Shaping a nanobody against a Bradyrhizobium LexA family protein

The target is a LexA family protein from Bradyrhizobium, possibly a single domain of it: MSQKSGARFTEKQGHYLAFIYTYSHMFGRPPAEADMRRHFGVSPPSVHQMIVTLERNGLIRRRADTPRSIEILVRPENLPILSWLGIKPSKSL

The starting nanobody, numbered sequentially along its chain, is: EVQLVESGGGLVQAGESLRLSCAASGSISGVLMVGWYRQPPGKQREGVAAIMPLGSLKYAESVKGRFAISKANAKNTVYLQMNSLRPEDTAVYYCKVLTIKGDYWGQGTQVTVSS

Here is the predicted structure of the unmutated complex.
């Protein structure tokens, strides 16, 4: 039987969740959509659609009219991890 | 258990450069971020630079273009190259590893920039 609280999000969604979590730890507040756009190198509509999807799937909570209001609803144990390797991961990771 | 040892701090003149090192040892698992923080005199500790998930880099706005974070795989070492140093960069600099189990901090290394 698979783990109950395990992977309930796609790999791409997990990377957004991990970014939100780590950004919040680095700067003491959640990222704005612009921070995610710059980090992931994607268009503003793509970031916004991802945020809406994460909220719809119960992975985050936010106030739509308030920047930097994102709250992660996933436990850190379920986030994708960074290998203790170079700045640019290789496939061998 | 992760153990972090910083080195490379010191006293320098404004406009000069320093390179900080943070050697990591021990059992490392579930790493989410590695980075540098600093605590200026009389202020709260603040994030400076980090290696984020997928290996991308993030910097505080105040250091962007002057500081560079990097990592040497073979040495389990994270570096902070600090160029064009200013007196406001004066702080104790800390290395941090954020894991799924919590965070680990180095002891800190003092950087003092005189005018």
């Amino acid at each position: 039987m698979s783990q109950k609280s395990g992977a309930r999000f796609t790999e791409k969604q997990g990377h957004y969740l991990a970014f939100i979590y780590t950004y919040s730890h680095m700067f003491g507040r959640p990222p704005a959509e612009a921070d995610m756009r710059r980090h992931f190198g994607v268009s503003p509509p793509s970031v916004h659609q991802m945020i809406v999807t994460l909220e719809r799937n119960g992975l985050i909570r936010r106030r739509a009219d308030t920047p930097r209001s994102i709250e992660i609803l996933v436990r850190p144990e379920n986030l994708p991890i960074l290998s203790w390797l170079g700045i640019k991961p290789s496939k061998s990771l | 258990e992760v153990q972090l040892v910083e080195s490379g701090g010191g006293l320098v003149q404004a406009g000069e450069s320093l390179r900080l090192s943070c050697a990591a040892s021990g059992s490392i698992s579930g790493v989410l971020m590695v980075g540098w923080y600093r605590q200026p005199p009389g202020k709260q500790r603040e994030g400076v630079a980090a290696i984020m998930p997928l290996g991308s880099l993030k910097y505080a706005e105040s250091v962007k273009g002057r500081f560079a974070i990097s990592k040497a795989n073979a040495k389990n070492t994270v570096y902070l190259q600090m160029n064009s140093l200013r007196p406001e960069d004066t702080a104790v600099y800390y290395c941090k590893v954020l894991t799924i189990k919590g965070d680990y901090w180095g002891q800190g290394t003092q950087v003092t920039v005189s005018s």

Every structure and outcome here is a computed prediction, and none has been checked by experiment.

Our first trial makes four changes to the binder: Ile28→Met and Val31→Ile in CDR1, Ser56→Val in CDR2, and Ile100→Leu in CDR3. Computed binding goes down. Originally, Val31 forms a backbone hydrogen bond with target Leu82, Ser56 hydrogen-bonds to target His39, and Ile100 rests on target Pro76 and Glu77, while Ile28 has no lasting contact. The variant cannot be placed reliably, and we cannot single out a cause. The starting design remains our reference, the best so far.

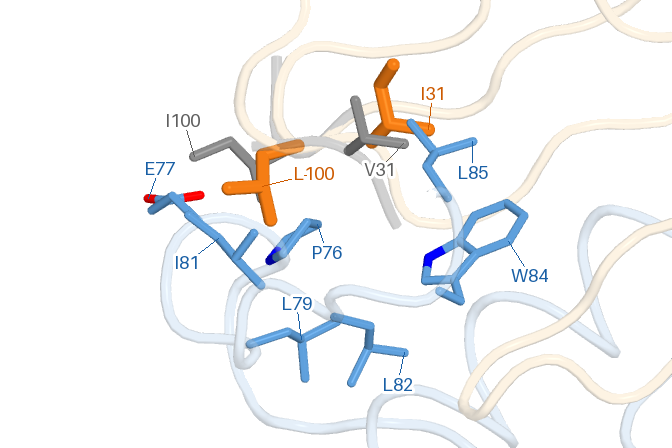
Val31→Ile and Ile100→Leu near target Pro76, Glu77 and Leu82, with old side chains in gray, new ones in orange and target residues in blue. The close-ups each come from a single predicted structure, whose polar contacts are dashed; only those that persist from model to model count as bonds in the text.

The next trial is Lys58→Ile, in CDR2. The modelled interaction gets much stronger. The lysine lies across target Tyr23, Met26 and Phe27, with its positive charge close to target Arg38. Isoleucine keeps that packing and adds target Phe19 and Thr22 as the binder shifts position. Removing a repulsion while fitting a greasy side chain to a largely hydrophobic helical surface probably outweighs the loss of binder Ser56's hydrogen bond. This becomes the reference.

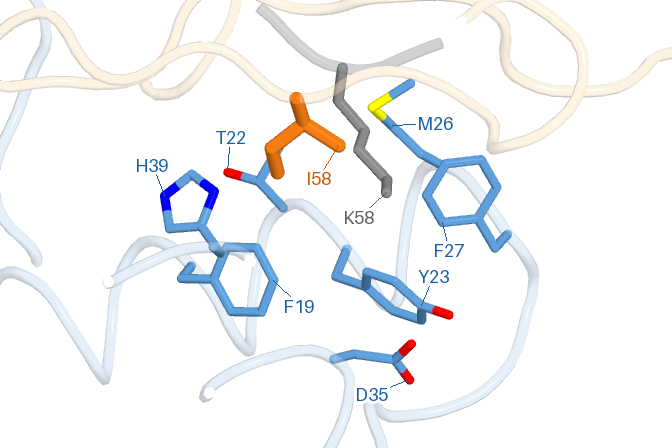
Lys58→Ile beside target Phe19, Thr22, Tyr23, Met26 and Phe27.

Staying in CDR2, we try Met52→Phe, which is disfavored by the calculation. Methionine sits on target Ala18, Phe19 and Thr22. The ring touches these and His39 too, while binder Val34 loses target Leu82. A rigid ring may be harder to accommodate in these surroundings than a flexible chain. We keep methionine.

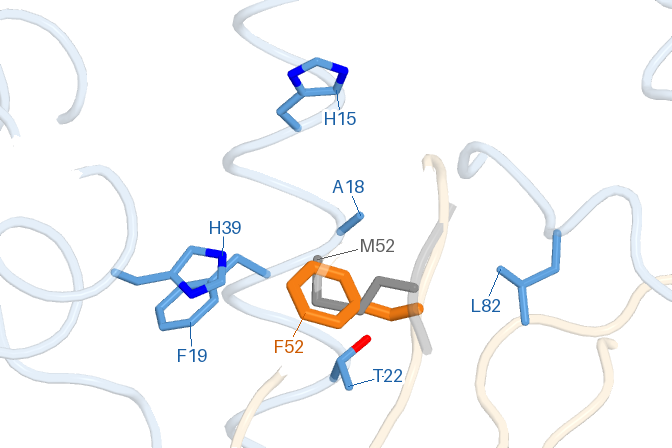
Met52→Phe near target Ala18, Phe19, Thr22 and His39.

With Ile58→Glu, computed binding goes down sharply. Glutamate forms a salt bridge with target Arg38, but it also approaches the like-charged target Asp35 and gives up isoleucine's packing on target Thr22 and Met26 as the binder moves. With both an acid and a base nearby, either charge meets a repulsion, which may be why neutral isoleucine serves better. Ile58 stays.

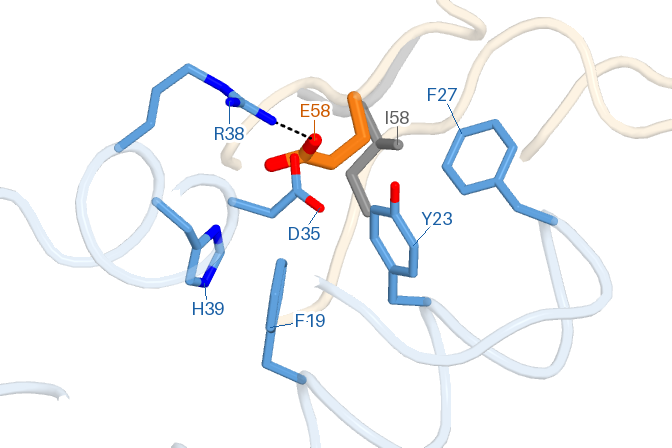
Ile58→Glu near target Phe19, Asp35 and Arg38, with the old binder overlaid on the new pose.

Over in CDR1, the trial is Gly30→Ile, and the modelled interaction gets weaker. Glycine only grazes target Ile81, whereas isoleucine packs against it, so the contacts do not explain the result. Perhaps the loop needs the backbone freedom that glycine allows. The reference is unchanged.

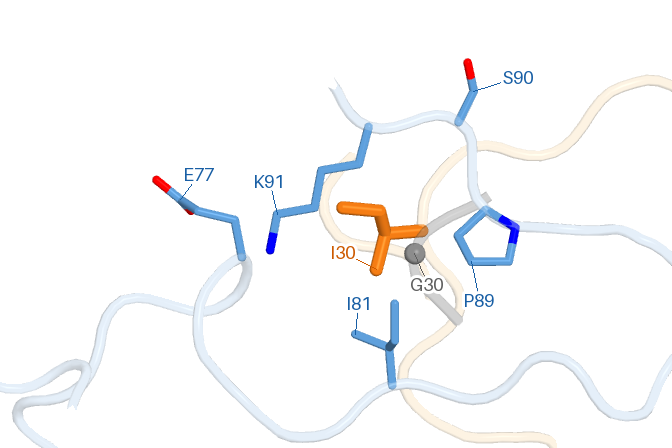
Gly30→Ile near target Ile81 and Pro89.

One residue along, Val31→Ser is strongly disfavored by the calculation. Valine both packs against target Leu82 and hydrogen-bonds to it through the backbone. With serine, no dependable binding pose emerges. Serine has the same backbone groups, so valine's side chain probably matters, through its particular fit or its preference for an extended backbone. We retain it.

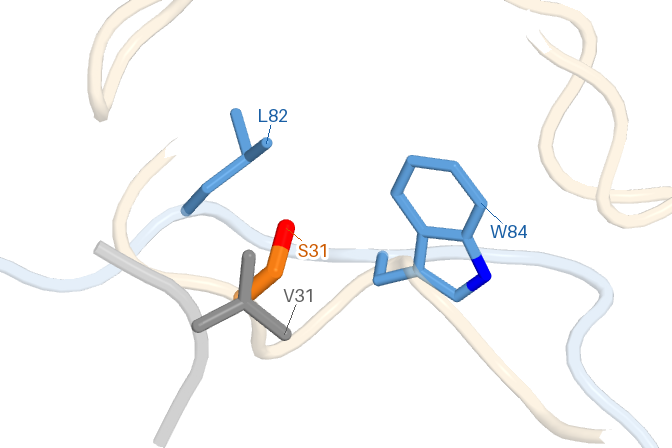
Val31→Ser beside target Leu82 and Trp84, with the variant overlaid on the earlier pose.

Back in CDR2, we make Leu54→Asp. Computed binding goes up. Both side chains lie against target His15, and aspartate may be a more comfortable partner for that polar ring. Nearby, binder Ser56 recovers its hydrogen bond to target His39 and binder Met52 now touches His39, although it leaves target Ala18. The benefit could lie in how the whole loop settles. Asp54 joins the reference.

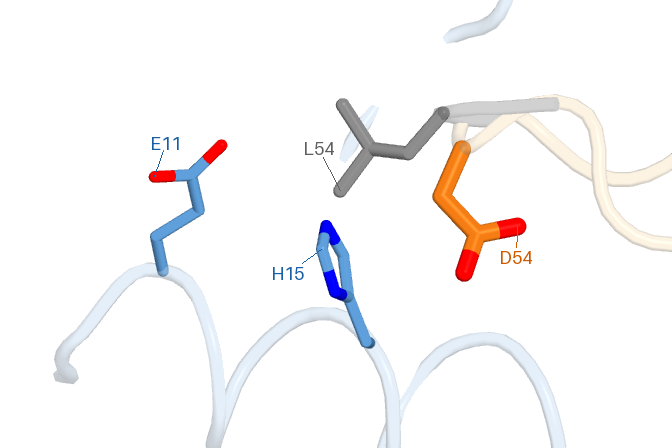
Leu54→Asp near target Glu11 and His15.

On this background we repeat Met52→Phe, and the modelled interaction gets far weaker. Either residue touches target Phe19, Thr22 and His39, so the ring gains no new partner. Meanwhile binder Pro53 loses target Leu82, and binder Ile58 loses target Thr22. The ring seems to disturb its neighbors' packing, and methionine stays.

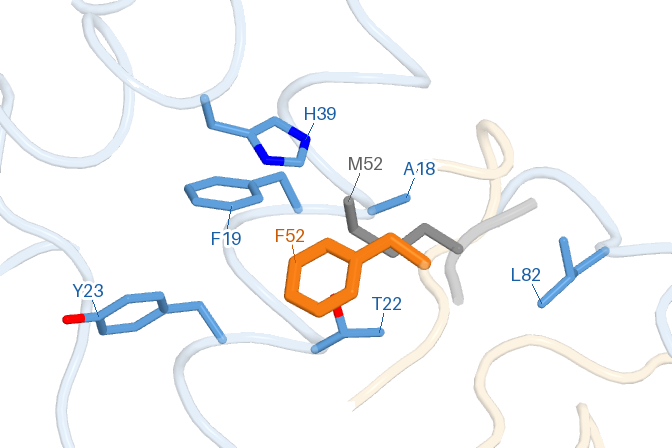
Met52→Phe among target Phe19, Thr22, His39 and Leu82.

What about Ile58→Trp? Computed binding goes down steeply. Isoleucine nestles against target Phe19, Thr22, Met26 and Phe27, but with tryptophan the model finds no convincing arrangement of the two proteins. Hydrophobicity alone is apparently not enough, and the double ring is probably too large for this site. We hold on to isoleucine.

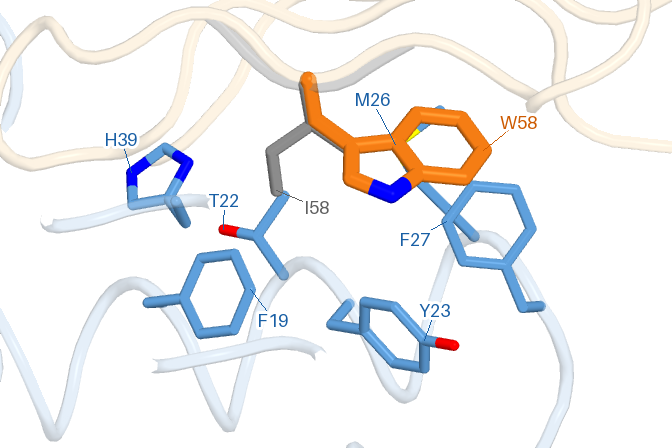
Ile58→Trp near target Phe19, Thr22, Met26 and Phe27, with the variant overlaid on the earlier pose.

The following trial swaps isomers in CDR1, Leu32→Ile. The calculation disfavors it. Leucine reaches target Tyr21 on a helix and target Leu79 on a loop, while isoleucine makes no persistent contact. Branching closer to the backbone likely puts the same bulk in a less useful place. Leu32 remains.

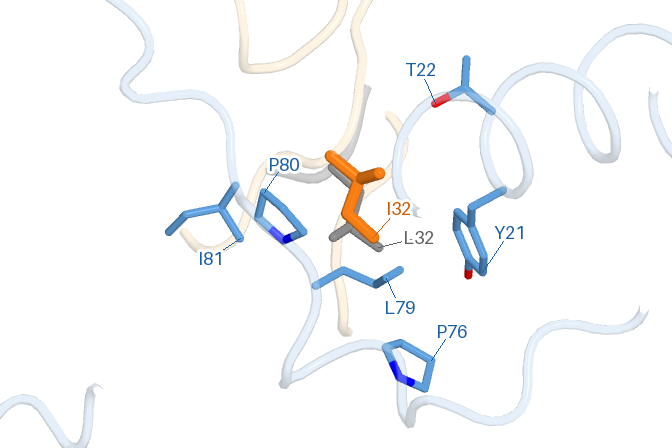
Leu32→Ile near target Tyr21 and Leu79.

Next door, with Met33→Phe, the modelled interaction gets stronger. Methionine touches only target Thr22, whereas the ring extends along the helix to His25 and Met26 as well. Binder Ile58 lets go of target Met26 and binder Met52 of target His39, but the broad aromatic face appears to more than compensate. This is our new reference.

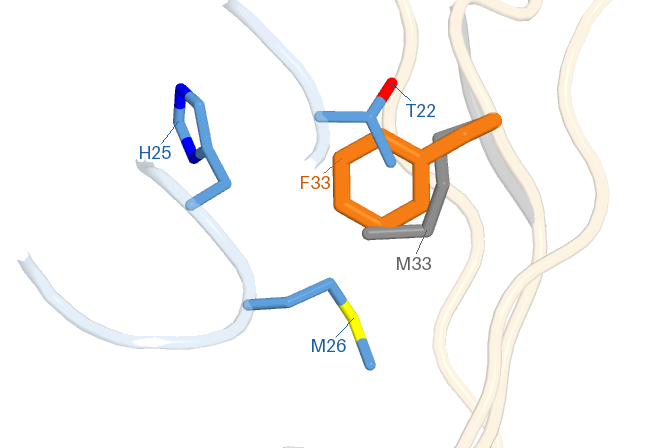
Met33→Phe against target Thr22, His25 and Met26.

With Phe33 in place, we revisit Met52→Phe. Computed binding goes down by a wide margin. The ring adds target His39 to methionine's contacts with Phe19 and Thr22. However, binder Gly47 loses a backbone hydrogen bond to target Met26, binder Ala60 leaves target Phe27, and binder Ile58 trades target Thr22 for Met26. The cost again seems to fall on other residues, and the change is dropped.

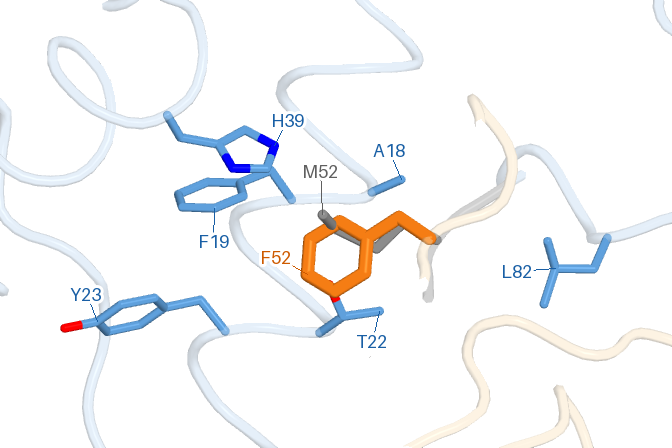
Met52→Phe beside target Phe19, Thr22, Tyr23 and His39.

Then comes Ser29→Thr in CDR1, which leaves computed binding essentially level. Neither small hydroxyl side chain engages the target consistently. Binder Leu32 slips off target Leu79 and binder Ile100 off target Pro76, at no evident cost. We keep serine.

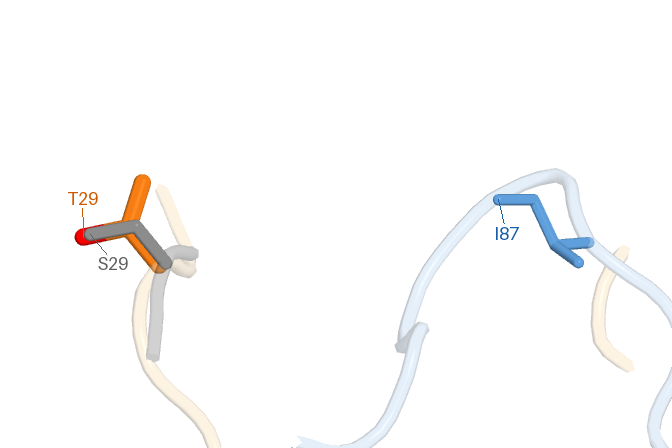
Ser29→Thr in the vicinity of target Ile87.

In CDR3, Lys101→Arg is neither favored nor disfavored by the calculation. The charge is conserved, and neither residue has a regular partner on the target. A new contact between binder Asn73 and target Leu85 makes no clear difference, so the reference stands.

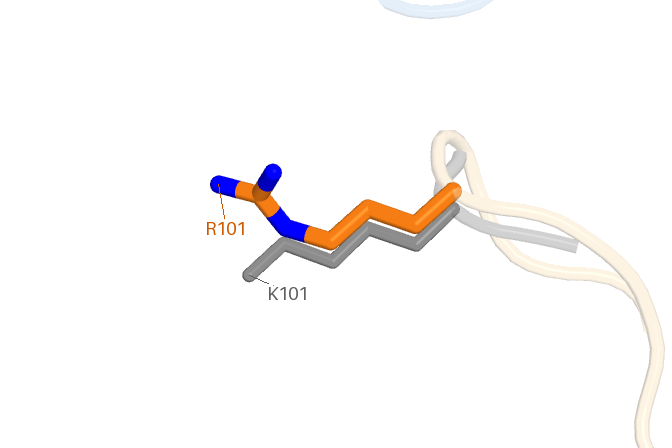
Lys101→Arg, with no target residue close enough to be drawn.

For Phe33→Thr, the modelled interaction gets weaker. Threonine holds target Thr22 but falls short of His25 and Met26. A new backbone hydrogen bond between binder Gly26 and target Lys88 does not make up for this. Methionine also reached only Thr22, which supports the idea that the ring's wider coverage is what counts. Phe33 stays.

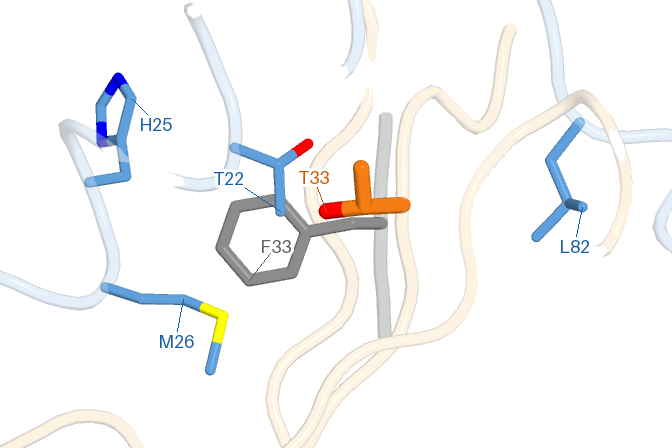
Phe33→Thr near target Thr22, His25 and Met26.

Now a trial combines Gly30→Gln and Leu32→Asn in CDR1 with Pro53→Tyr and Ile58→Val in CDR2. The calculation heavily disfavors the set. Gln30 packs on target Ile81, and Tyr53 keeps proline's contacts with target Pro80, Ile81 and Leu82 while reaching Ala18 and hydrogen-bonding to His15. Against that, Asn32 loses target Leu79, Val58 loses target Thr22 and Tyr23, and binder Ser56 loses its hydrogen bond. Thinner hydrophobic packing may outweigh the new bonds, but we cannot assign the loss to any one change. None is kept.

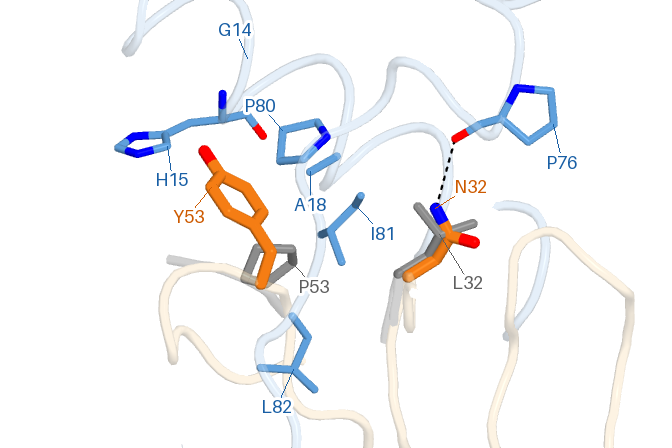
Pro53→Tyr and Leu32→Asn near target His15, Ala18, Pro80, Ile81 and Leu82.

Returning to CDR3, we try Ile100→Thr, and the modelled interaction stays about as strong. Isoleucine touches target Pro76 and Glu77, and the smaller, more polar threonine touches only Glu77. That packing on the proline seems to contribute little. The reference keeps isoleucine.

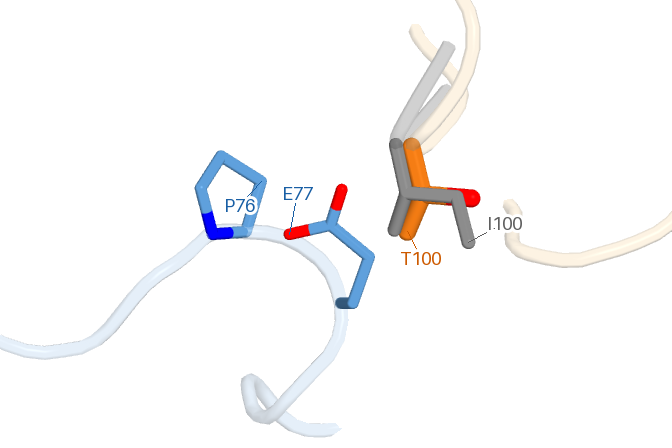
Ile100→Thr beside target Pro76 and Glu77.

With Asp54→Tyr in CDR2, computed binding hardly moves. Tyrosine keeps target His15 and spreads onto Gly14 and Pro80, while binder Ser56 loses its hydrogen bond to target His39. These effects may cancel. Since a neutral residue does about as well, aspartate's charge does not look essential, though we carry Asp54 forward.

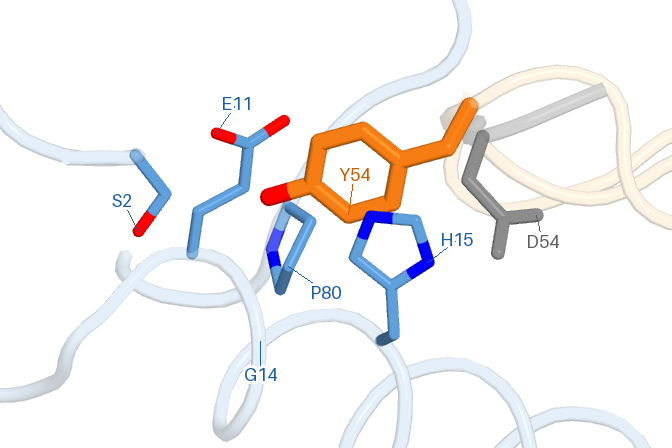
Asp54→Tyr near target Gly14, His15 and Pro80.

We now combine Met52→Phe and Gly55→Leu in CDR2 with Leu98→Ser and Ile100→Thr in CDR3. Computed binding goes up. Phe52 adds target Ala18 to methionine's contacts with Phe19 and Thr22, and it stays off His39, which it touched whenever it was tried alone. Leu55 brushes target Leu82, where glycine had no stable contact. Ser98 only skims target Tyr21, giving up leucine's packing on Tyr21 and His25, and Thr100 retains target Pro76 and Glu77.

Elsewhere, binder Phe33 gains target Tyr21 and binder Ile58 regains target Met26, although binder Gly47 and Ser56 lose their hydrogen bonds and binder Asp54 comes near the like-charged target Glu11. Perhaps the smaller residue at 98 lets the rings at 33 and 52 settle differently, but no variant tests that, so the credit belongs to the group. All four changes enter the reference.

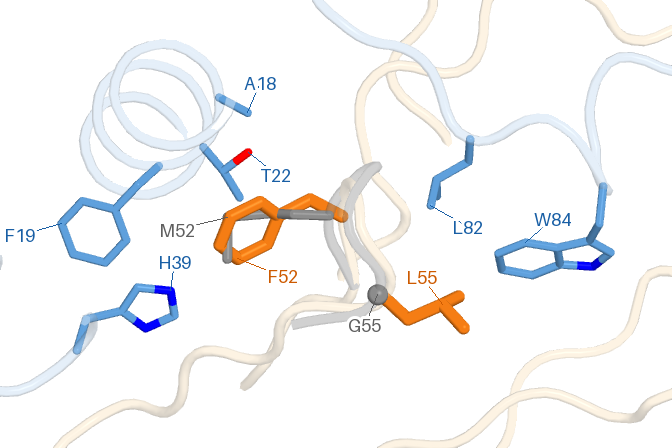
Met52→Phe and Gly55→Leu near target Ala18, Phe19, Thr22 and Leu82.

That design is the best overall, with predicted binding far above the start and a confidently modelled interface. It carries Met33→Phe, Met52→Phe, Leu54→Asp, Gly55→Leu, Lys58→Ile, Leu98→Ser and Ile100→Thr.

Its sequence is: EVQLVESGGGLVQAGESLRLSCAASGSISGVLFVGWYRQPPGKQREGVAAIFPDLSLIYAESVKGRFAISKANAKNTVYLQMNSLRPEDTAVYYCKVSTTKGDYWGQGTQVTVSS

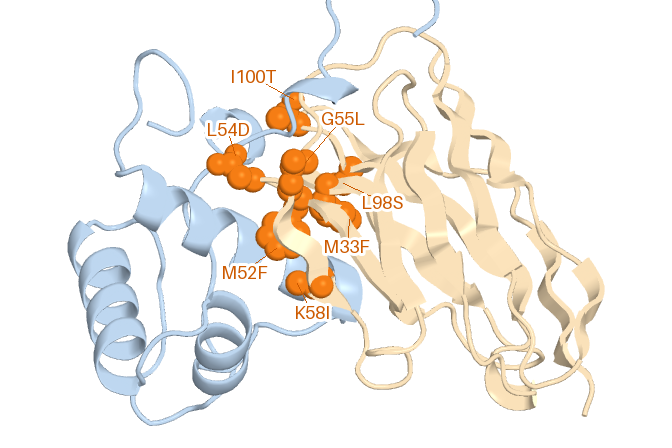
The whole final complex, with the target in pale blue, the binder in pale orange and side chains that differ from the start as orange spheres.

So what does this target want? The predictions favor well-fitted hydrophobic side chains along its helix from Ala18 to Phe27. Binder position 58 does best with isoleucine, medium-sized and uncharged, and position 33 with a ring that covers target Thr22, His25 and Met26. Position 52 prefers methionine when varied alone, and phenylalanine succeeds only with its accompanying changes. Binder Tyr37 and Ala50, never varied, also rest on target Met26.

Along the target's stretch from Leu79 to Leu85, the predictions favor keeping binder Val31, with its packing and backbone hydrogen bond to target Leu82, and binder Leu32, which links target Tyr21 and Leu79. Binder Pro53 also packs here, though it was never tested alone. At binder position 54, aspartate and tyrosine do comparably beside target His15, and positions 29, 100 and 101 tolerate modest swaps.

The calculations argue against a charge or a very large ring at binder position 58, a small residue at 33, serine at 31, and isoleucine at 30 or 32. They also warn that a new contact, even a salt bridge, may not repay the packing lost to make it.